# Side-chain swaps in a minibinder against a Vagococcus DUF7832 protein

The target, a DUF7832 domain-containing protein from Vagococcus: MAIDKAIWHYEVPDYPKELPNEQGGVHIAFFFRWMAENGFAGAELNEEYPAIQMKLKLNMLDAFEILMNFFDGTIMAEDFSEDGARFANAYYLEKELYSREYGNYLEDYEALMPQLEHLEGFEKFYQVVKYSEENYQMVKQQIDQRFAEYESWLSEQNNQEDDSIKSEINEVQG

The starting binder, 63 residues long: MARGMTEEERLARKALRRRLRQEEEDFERIQSVLESGEDPENLAFDREQREFLAKIAEYLRRR

Modelled complex:
């Protein structure tokens, strides 16, 4: 199941007719790029396309061009490592648990949008943000913060489970 | 003029796919150099390939 697709955004009735279709994928491309730079490409992509993944990690390929023209504007959980897919599901896709307590990617992106450079001649909304290095650095900072927060949250969930198991074991034995 | 996939866009996507396949082939040679320790200046690498090698080396140093 896809996490997101550019076509889901540019095929809605409210998408401005003069706006290029690829603008539906800019927010996706920023997340895709972040995942690649942080080593979350899945084993199959690393086996089949190791140069692409290394160049994306090193910022030697245009992640927007690659997403839109090689991956059909689509990110899927199976394109990422197990840990990467878990993060993407928790922060990007799902509206439960982590996202309910802290936030999700599209909400963060919309909140950042007023500070980002965007295309002229359109009302401000998230799909008029330019794909640019400056915009990416701001989006990256937001994802970096959320990822650190997600890791802390995940660690707290695991510790609570471990404490419950230990308490039950002691009660039975004790 | 159609706003779907034009002939120009279709040709660009084909060219991208061909370019990326070449990148993967070149990377196999680059990895062989990294594993062997052979001096990349002694090989027929172009400027872009040498830049890629240099960035990989820098990345590995900073890890």
């Amino acid at each position: 199941m896809a996490i997101d697709k550019a076509i889901w955004h540019y095929e809605v009735p409210d998408y401005p007719k003069e706006l290029p279709n690829e603008q539906g994928g800019v927010h996706i491309a920023f997340f895709f790029r972040w995942m690649a730079e942080n080593g979350f490409a899945g084993a199959e992509l690393n086996e089949e396309y190791p140069a692409i993944q290394m160049k994306l990690k090193l910022n030697m390929l245009d992640a927007f061009e690659i997403l839109m023209n090689f991956f059909d504007g689509t990110i899927m959980a199976e394109d990422f490592s197990e840990d990467g897919a878990r993060f993407a599901n928790a922060y990007y896709l799902e509206k439960e648990l982590y996202s309910r307590e802290y936030g999700n990617y599209l909400e963060d992106y919309e909140a950042l949008m007023p500070q980002l450079e965007h295309l002229e001649g359109f009302e401000k909304f998230y799909q008029v943000v330019k794909y640019s290095e400056e915009n990416y650095q701001m989006v990256k900072q937001q994802i970096d913060q959320r990822f650190a927060e997600y890791e802390s949250w995940l660690s707290e969930q695991n510790n609570q489970e471990d404490d419950s198991i230990k308490s039950e074991i002691n009660e039975v034995q004790g | 003029m159609a706003r779907g996939m034009t002939e120009e866009e279709r040709l660009a996507r084909k060219a991208l796919r061909r370019r990326l396949r070449q990148e993967e082939e070149d990377f196999e040679r680059i990895q062989s150099v990294l594993e062997s320790g052979e001096d990349p200046e002694n090989l027929a690498f172009d400027r872009e390939q040498r830049e890629f090698l240099a960035k990989i080396a820098e990345y590995l140093r900073r890890r």

The site is a largely helical surface where the target's nonpolar Pro50, Ala51, Ile52, Met54, Leu58, Met60, Ile66 and Phe70 lie among charged residues such as Lys55 and Glu65. The binder meets it with two helices. All structures and binding effects described here come from computer prediction, not laboratory testing.

Each mutant is built on the parent, the best design so far, and compared with it.

## 1. R19I + F27Y + Y59L

In helix 1, Arg19 forms a salt bridge with target Glu65, and Phe27 rests on target Pro50, Ala51 and Met54. Tyr59, in helix 2, lies against target Lys57 and Leu58 and hydrogen-bonds to the former.

According to the prediction, this mutant binds far worse than the parent. No reliable pose emerges. Losing two polar links together may be responsible, but the three swaps cannot be separated.

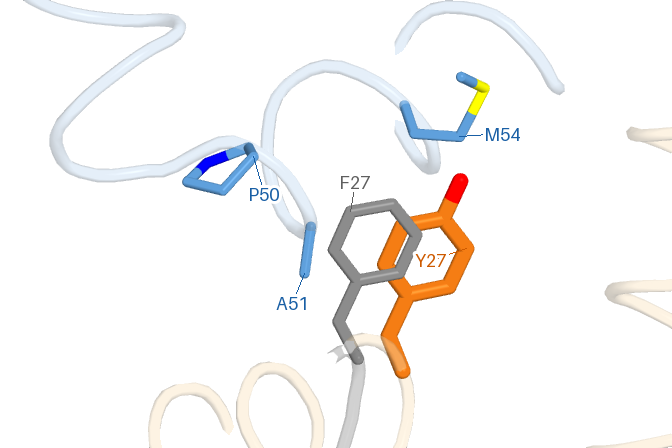
F27Y, overlaid on the parent's pose, by target Pro50, Ala51 and Met54, with the old side chain gray, the new one orange and target residues blue. These views use one predicted model apiece and draw its polar contacts as dashes; a bond that most other predictions lack is treated as absent in the text.

## 2. R13G + R19Q + K55N

Binder Arg13, in helix 1, touches target Asn69, while Arg19 pairs with target Glu65. The binder's Lys55, in helix 2, leans on target Met60.

The likely effect is that modelled binding gets much weaker. Asn55 still reaches target Met60, but Gly13 and Gln19 make no lasting contact. Removing three positive charges may hurt beside the acidic Glu65, and glycine tends to loosen helices.

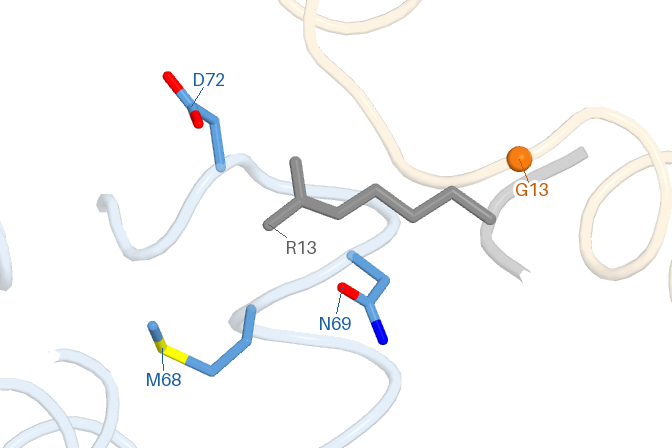
R13G near target Met68, Asn69 and Asp72.

## 3. L16A + L20T + Y59W

Leu16 and Leu20 sit one turn apart in helix 1, the first against target Glu65 and Asn69, the second against target Ile52, Ile66 and Phe70. Binder Tyr59 covers target Lys57 and Leu58.

The computed verdict on binding is strongly unfavorable, and the binder has no well-defined placement. Alanine and threonine offer less nonpolar surface than leucine, plausibly leaving the patch underfilled, while tryptophan lacks the tyrosine hydroxyl.

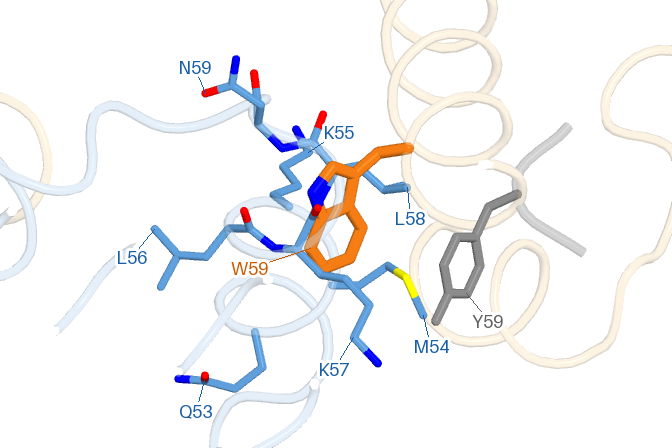
Y59W, overlaid on the parent's pose, near target Met54, Lys57 and Leu58.

## 4. R3Y + E24Q + F52I

Arg3, in the binder's opening loop, grazes target Asn21. Glu24, in helix 1, lies on target Tyr49, Pro50 and Ala51 and hydrogen-bonds to the backbone of Ala51 and Ile52. Phe52, in helix 2, spans target Met54, Lys55, Leu58 and Met60.

Predicted affinity drops far below the parent's. Without a trustworthy pose the cause is open, though a smaller, branched isoleucine may cover the ring's broad footprint poorly.

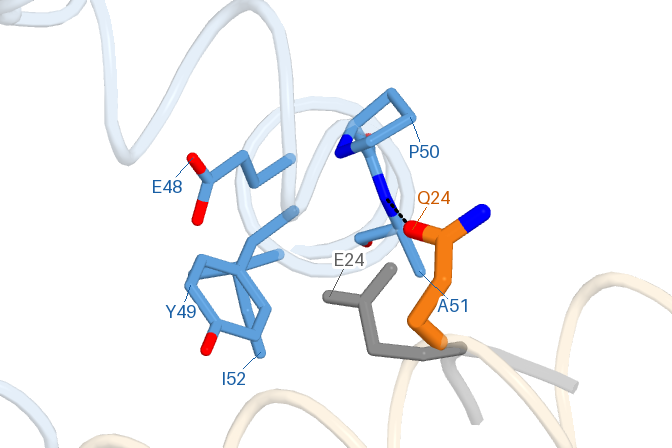
E24Q beside target residues Glu48 through Ile52.

## 5. R3N + L16Y + K55V

Binder Arg3 brushes target Asn21, Leu16 rests on target Glu65 and Asn69, and binder Lys55 touches target Met60.

The prediction has this mutant binding far worse than the parent. Yet Tyr16 hydrogen-bonds to target Glu65 and adds contact with Ile66 and Phe70, and Val55 keeps Met60. Asn3 is disengaged. Elsewhere, binder Leu20 gains target Tyr49, but Arg13, Glu23 and Phe52 lose their packing on target Asn69, Lys55 and Leu58, respectively. The larger ring may win local contacts by unseating its neighbors.

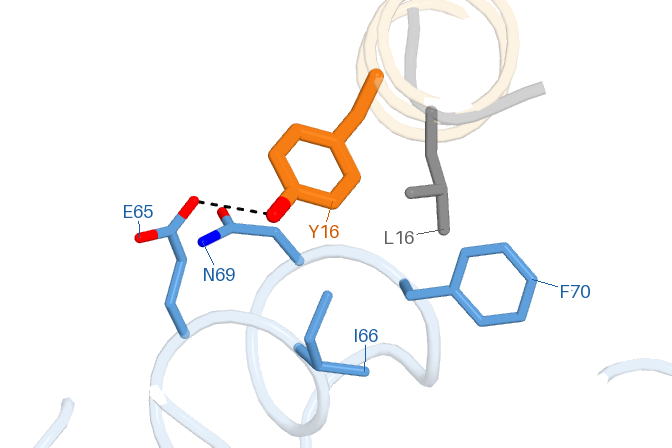
L16Y with target Glu65, Ile66, Asn69 and Phe70, the parent overlaid on the mutant's pose.

## 6. L16F + L20I + F27M

These swaps run along helix 1, where the two leucines cover target Ile52, Glu65, Ile66, Asn69 and Phe70, and Phe27 covers target Pro50, Ala51 and Met54.

The expected effect is much weaker binding, with no dependable pose. All three replacements are hydrophobic, which suggests that this face is sensitive to shape as well as to polarity.

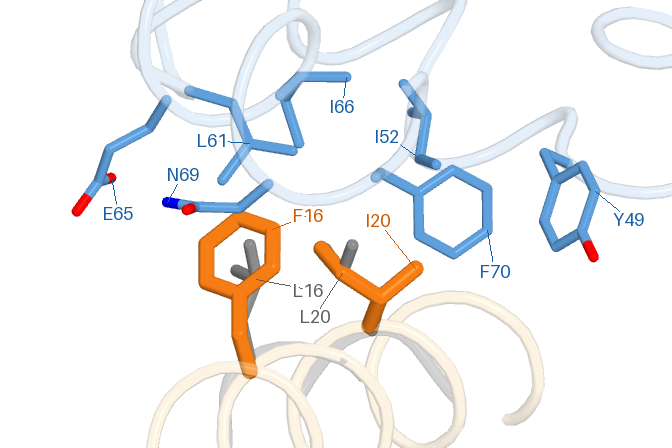
L16F and L20I among target Ile52, Glu65, Ile66, Asn69 and Phe70.

## 7. F27L + V33I + A57E

Binder Phe27 lies over target Pro50, Ala51 and Met54. Val33 in helix 1 and Ala57 in helix 2 have no stable contact with the target.

The modelled verdict is heavily unfavorable, and the docking is uncertain. Only F27L changes a contact residue, so the lost ring is a suspect: flat aromatic faces stack well on proline. The other swaps could still disturb the binder's fold.

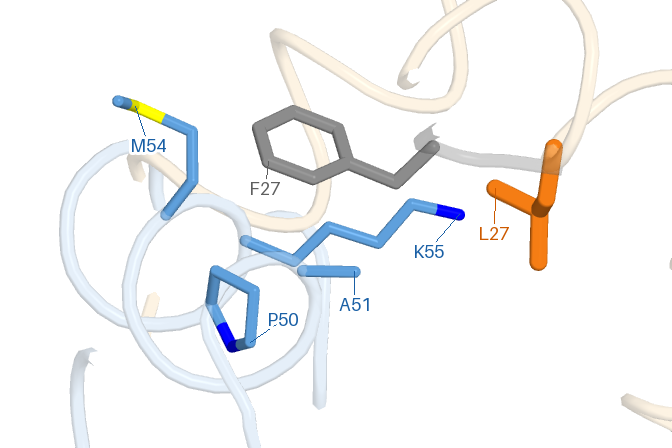
F27L, overlaid on the parent's pose, with target Pro50, Ala51, Met54 and Lys55.

## 8. R17M + E23I + E51G

In helix 1, Arg17 leans on target Phe70 and Glu23 forms a salt bridge with target Lys55. Binder Glu51, in helix 2, just reaches target Met60.

Computed affinity falls steeply relative to the parent, and no convincing pose is found. Isoleucine offers the target lysine no polar partner, and glycine may weaken helix 2.

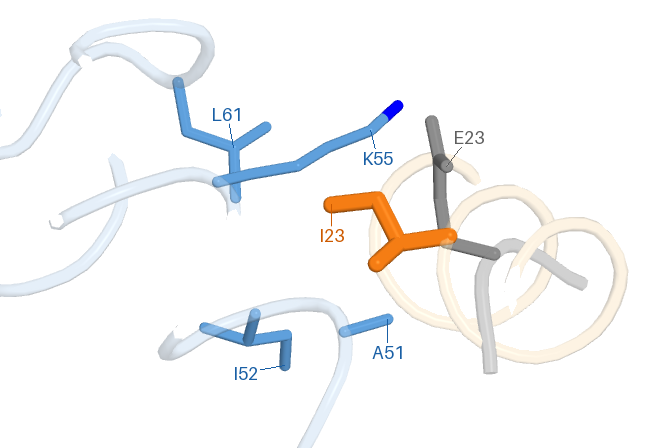
E23I, overlaid on the parent's pose, near target Ala51, Ile52, Lys55 and Leu61.

## 9. A2L + R21A + I56L

Binder Ile56, in helix 2, touches target Met54. Ala2 in the opening loop and Arg21 in helix 1 make no persistent contact.

According to the prediction, this mutant binds better, and it becomes the parent. Leu56 keeps target Met54, which binder Tyr59 now touches too, while Arg13 leaves target Asn69. Leu2 and Ala21 remain off the target. Leucine suits helices better than isoleucine and may seat helix 2 more snugly, although its share of the gain is unknown.

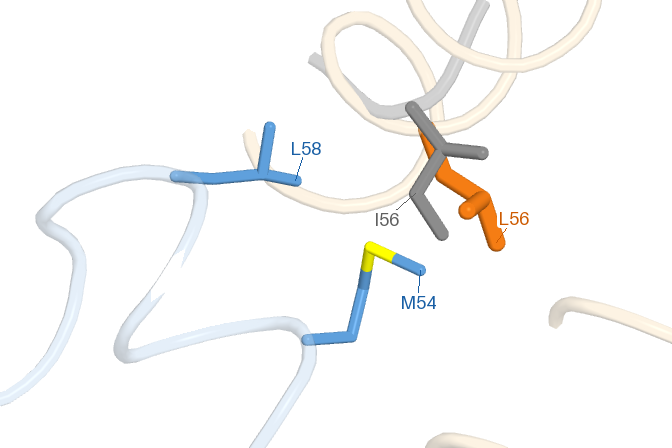
I56L with target Met54 and Leu58.

## 10. L16E + Q49V + F52Y

Binder Leu16 lies against target Glu65 and Asn69, and Phe52 against target Met54, Lys55, Leu58 and Met60. Gln49, in helix 2, has no regular partner on the target.

Predicted binding gets much weaker, leaving no credible pose. Glu16 would put a negative charge beside target Glu65, and Tyr52 a hydroxyl into mostly nonpolar surroundings. Either could be costly.

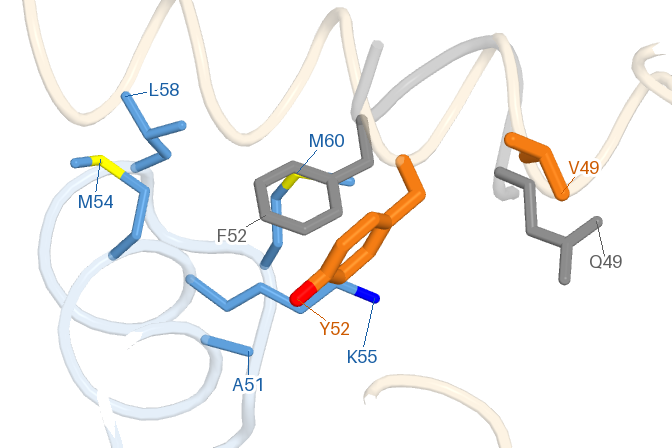
F52Y and Q49V, overlaid on the parent's pose, near target Met54, Lys55, Leu58 and Met60.

## 11. L2F + R19A + E51D

Binder Leu2 is off the interface, Arg19 pairs with target Glu65, and Glu51 now rests on target Met60.

The computed verdict is sharply unfavorable, with the binder's position unresolved. Alanine gives up the salt bridge and offers nothing in exchange, while aspartate has less reach than glutamate and is a poorer helix former.

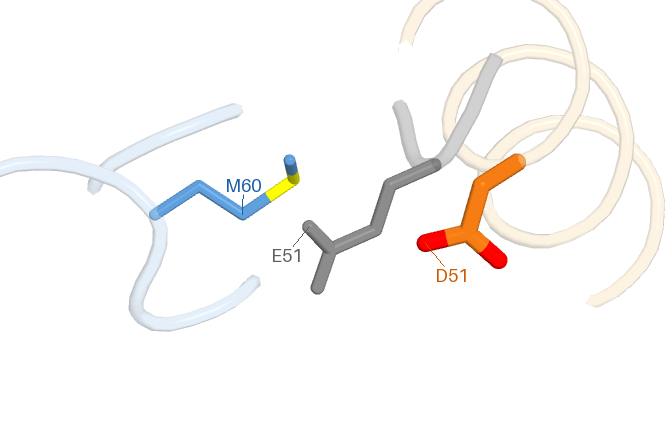
E51D, overlaid on the parent's pose, beside target Met60.

## 12. R19Y + E24Q + F52L

Binder Arg19 pairs with target Glu65, Glu24 holds the backbone of target Ala51 and Ile52, and Phe52 covers target Met54, Lys55, Leu58 and Met60.

Predicted affinity roughly matches that of the parent, which is retained. The pose shifts, with Tyr19 settling on target Leu61, Ile66 and Phe70. Gln24 keeps its packing and the bond to Ala51, while Leu52 touches only Met60. Binder Ala15, Leu16 and Arg17 pick up target Phe70, Phe71 and Glu44, respectively, as several former helix 1 contacts lapse. New packing apparently offsets the losses, so the Arg19 salt bridge is not indispensable.

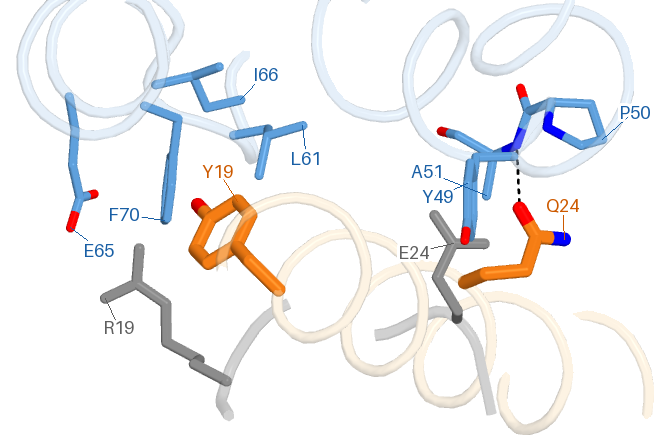
E24Q and R19Y with target Tyr49, Pro50, Ala51, Leu61, Ile66 and Phe70.

## 13. R17A + F52Y + L56I

Binder Arg17 rests on target Phe70. Phe52 and Leu56 share target Met54, and Phe52 also covers target Lys55, Leu58 and Met60.

The prediction puts binding far below the parent's. Ala17 loses contact, Tyr52 keeps only target Lys55 and Met60, and Ile56 stays on Met54. Binder Glu48 and Glu51 let go of target Lys55 and Met60, although Arg3 and Arg13 engage target Asn21 and Asn69. Thinner coverage of both hydrophobic patches is a plausible cause.

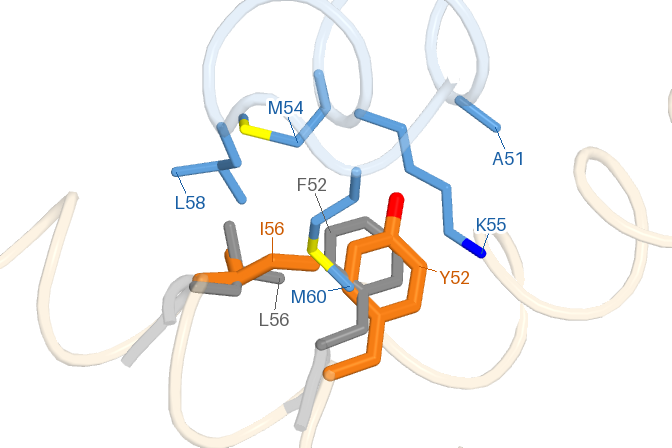
F52Y and L56I with target Ala51, Met54, Lys55, Leu58 and Met60.

## 14. R17L + E51Y + Y59M

Binder Arg17 touches target Phe70 and Glu51 touches target Met60. Tyr59 lies across target Met54, Lys57 and Leu58, hydrogen-bonding to Lys57.

The expected effect is much weaker binding. Leu17 and Tyr51 keep their predecessors' partners, but Met59 loses target Lys57. Binder Phe27 and Lys55 also leave target Met54 and Met60. Nonpolar contact alone may be a poor substitute for tyrosine's combination of ring and hydroxyl.

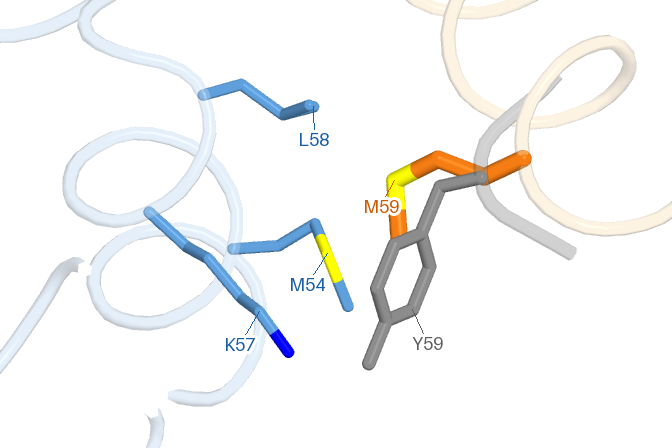
Y59M with target Met54, Lys57 and Leu58.

## 15. M1S + F27Y + V33A

Binder Phe27 sits on target Pro50, Ala51 and Met54. Neither the terminal Met1 nor Val33 holds the target.

The modelled verdict is favorable, and this mutant becomes the parent. Tyr27 keeps the same partners, while Ser1 and Ala33 stay clear. Binder Arg13 regains target Asn69, Arg17 hydrogen-bonds to the backbone of target Phe70, and Leu20 reaches target Leu61, though Glu48 loses its salt bridge to target Lys55. Helix 1 seems better seated, but no single swap can be credited. F27Y also appears in mutant 1, whose loss now seems more attributable to the accompanying swaps.

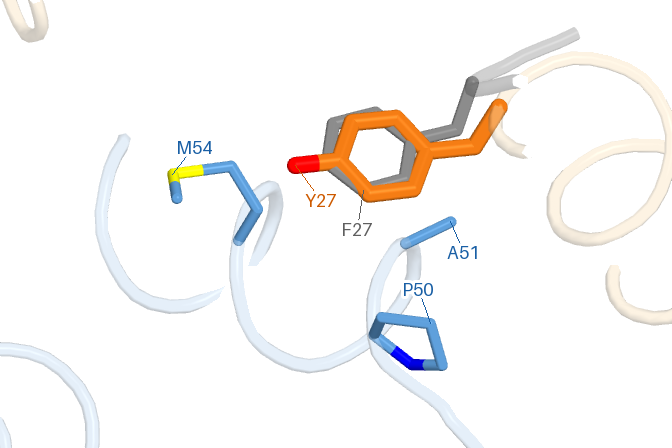
F27Y with target Pro50, Ala51 and Met54.

## 16. R10K + E28A + K55R

Binder Arg10 and Glu28, both in helix 1, lack sustained target contacts. Binder Lys55 leans on target Met60.

Computed affinity is about level with that of the parent, which stays. Lys10 and Ala28 remain unengaged. Arg55 keeps target Met60, packs against Leu58 and hydrogen-bonds to its backbone, without evident benefit. A long, basic side chain seems to serve here in either form.

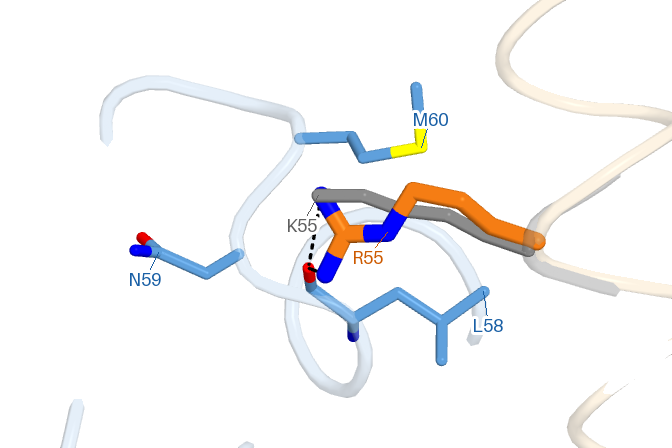
K55R with target Leu58, Asn59 and Met60.

## 17. R3I + R17H + E23S

In this parent, Arg3 touches target Tyr15 and Asn21, hydrogen-bonding to Asn21 and to the backbone of Lys17 and Leu19. Binder Arg17 packs on and hydrogen-bonds to target Phe70, and Glu23 pairs with target Lys55.

According to the prediction, binding is essentially unchanged, so the parent stands. Ile3 has no lasting contact, suggesting that the loop's bonds add little. His17 keeps the packing on target Phe70. Ser23 hydrogen-bonds to target Lys55, and binder Glu48 renews its salt bridge to that lysine, perhaps compensating for the lost charge.

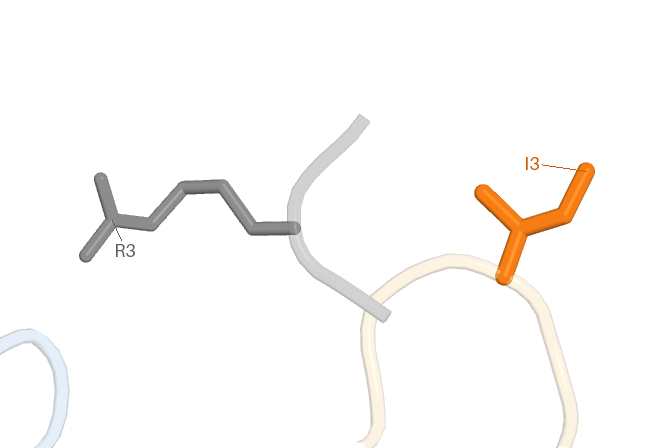
R3I, with the parent overlaid on the mutant's pose and no target residue near enough to draw.

## The final design

The best design is mutant 15, carrying M1S + A2L + R21A + F27Y + V33A + I56L. It is predicted to bind far better than the starting binder, with a confidently modelled interface.

Its sequence: SLRGMTEEERLARKALRRRLAQEEEDYERIQSALESGEDPENLAFDREQREFLAKLAEYLRRR

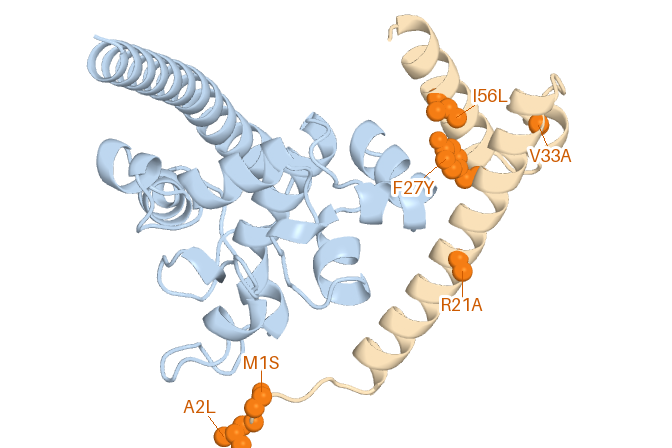
The final complex, with the target pale blue, the binder pale orange and side chains that differ from the start as orange spheres.

## What the target wants

Because swaps come in groups, these preferences are inferences. On helix 1, the predictions favor leucines at 16 and 20 over the target surface around Ile66 and Phe70, and an aromatic ring at 27, here tyrosine, over target Pro50, Ala51 and Met54. On helix 2 they favor Phe52, Leu56 and Tyr59 around target Met54 and Leu58, with Glu51 and a lysine or arginine at 55 against target Met60.

The polar contacts allow some latitude. Position 17 takes arginine or histidine against target Phe70, and 23 takes glutamate or serine toward target Lys55. Arg19 facing target Glu65 and Glu24 on the target backbone suit this pose, with tyrosine and glutamine tolerated in a shifted one.

The predictions argue against resizing or charging Leu16, removing the ring at 27, adding a hydroxyl to Phe52, replacing Tyr59, or putting glycine in the helices. They favor preserving close nonpolar packing, with polar partners for the target's Lys55 and Lys57 alongside it.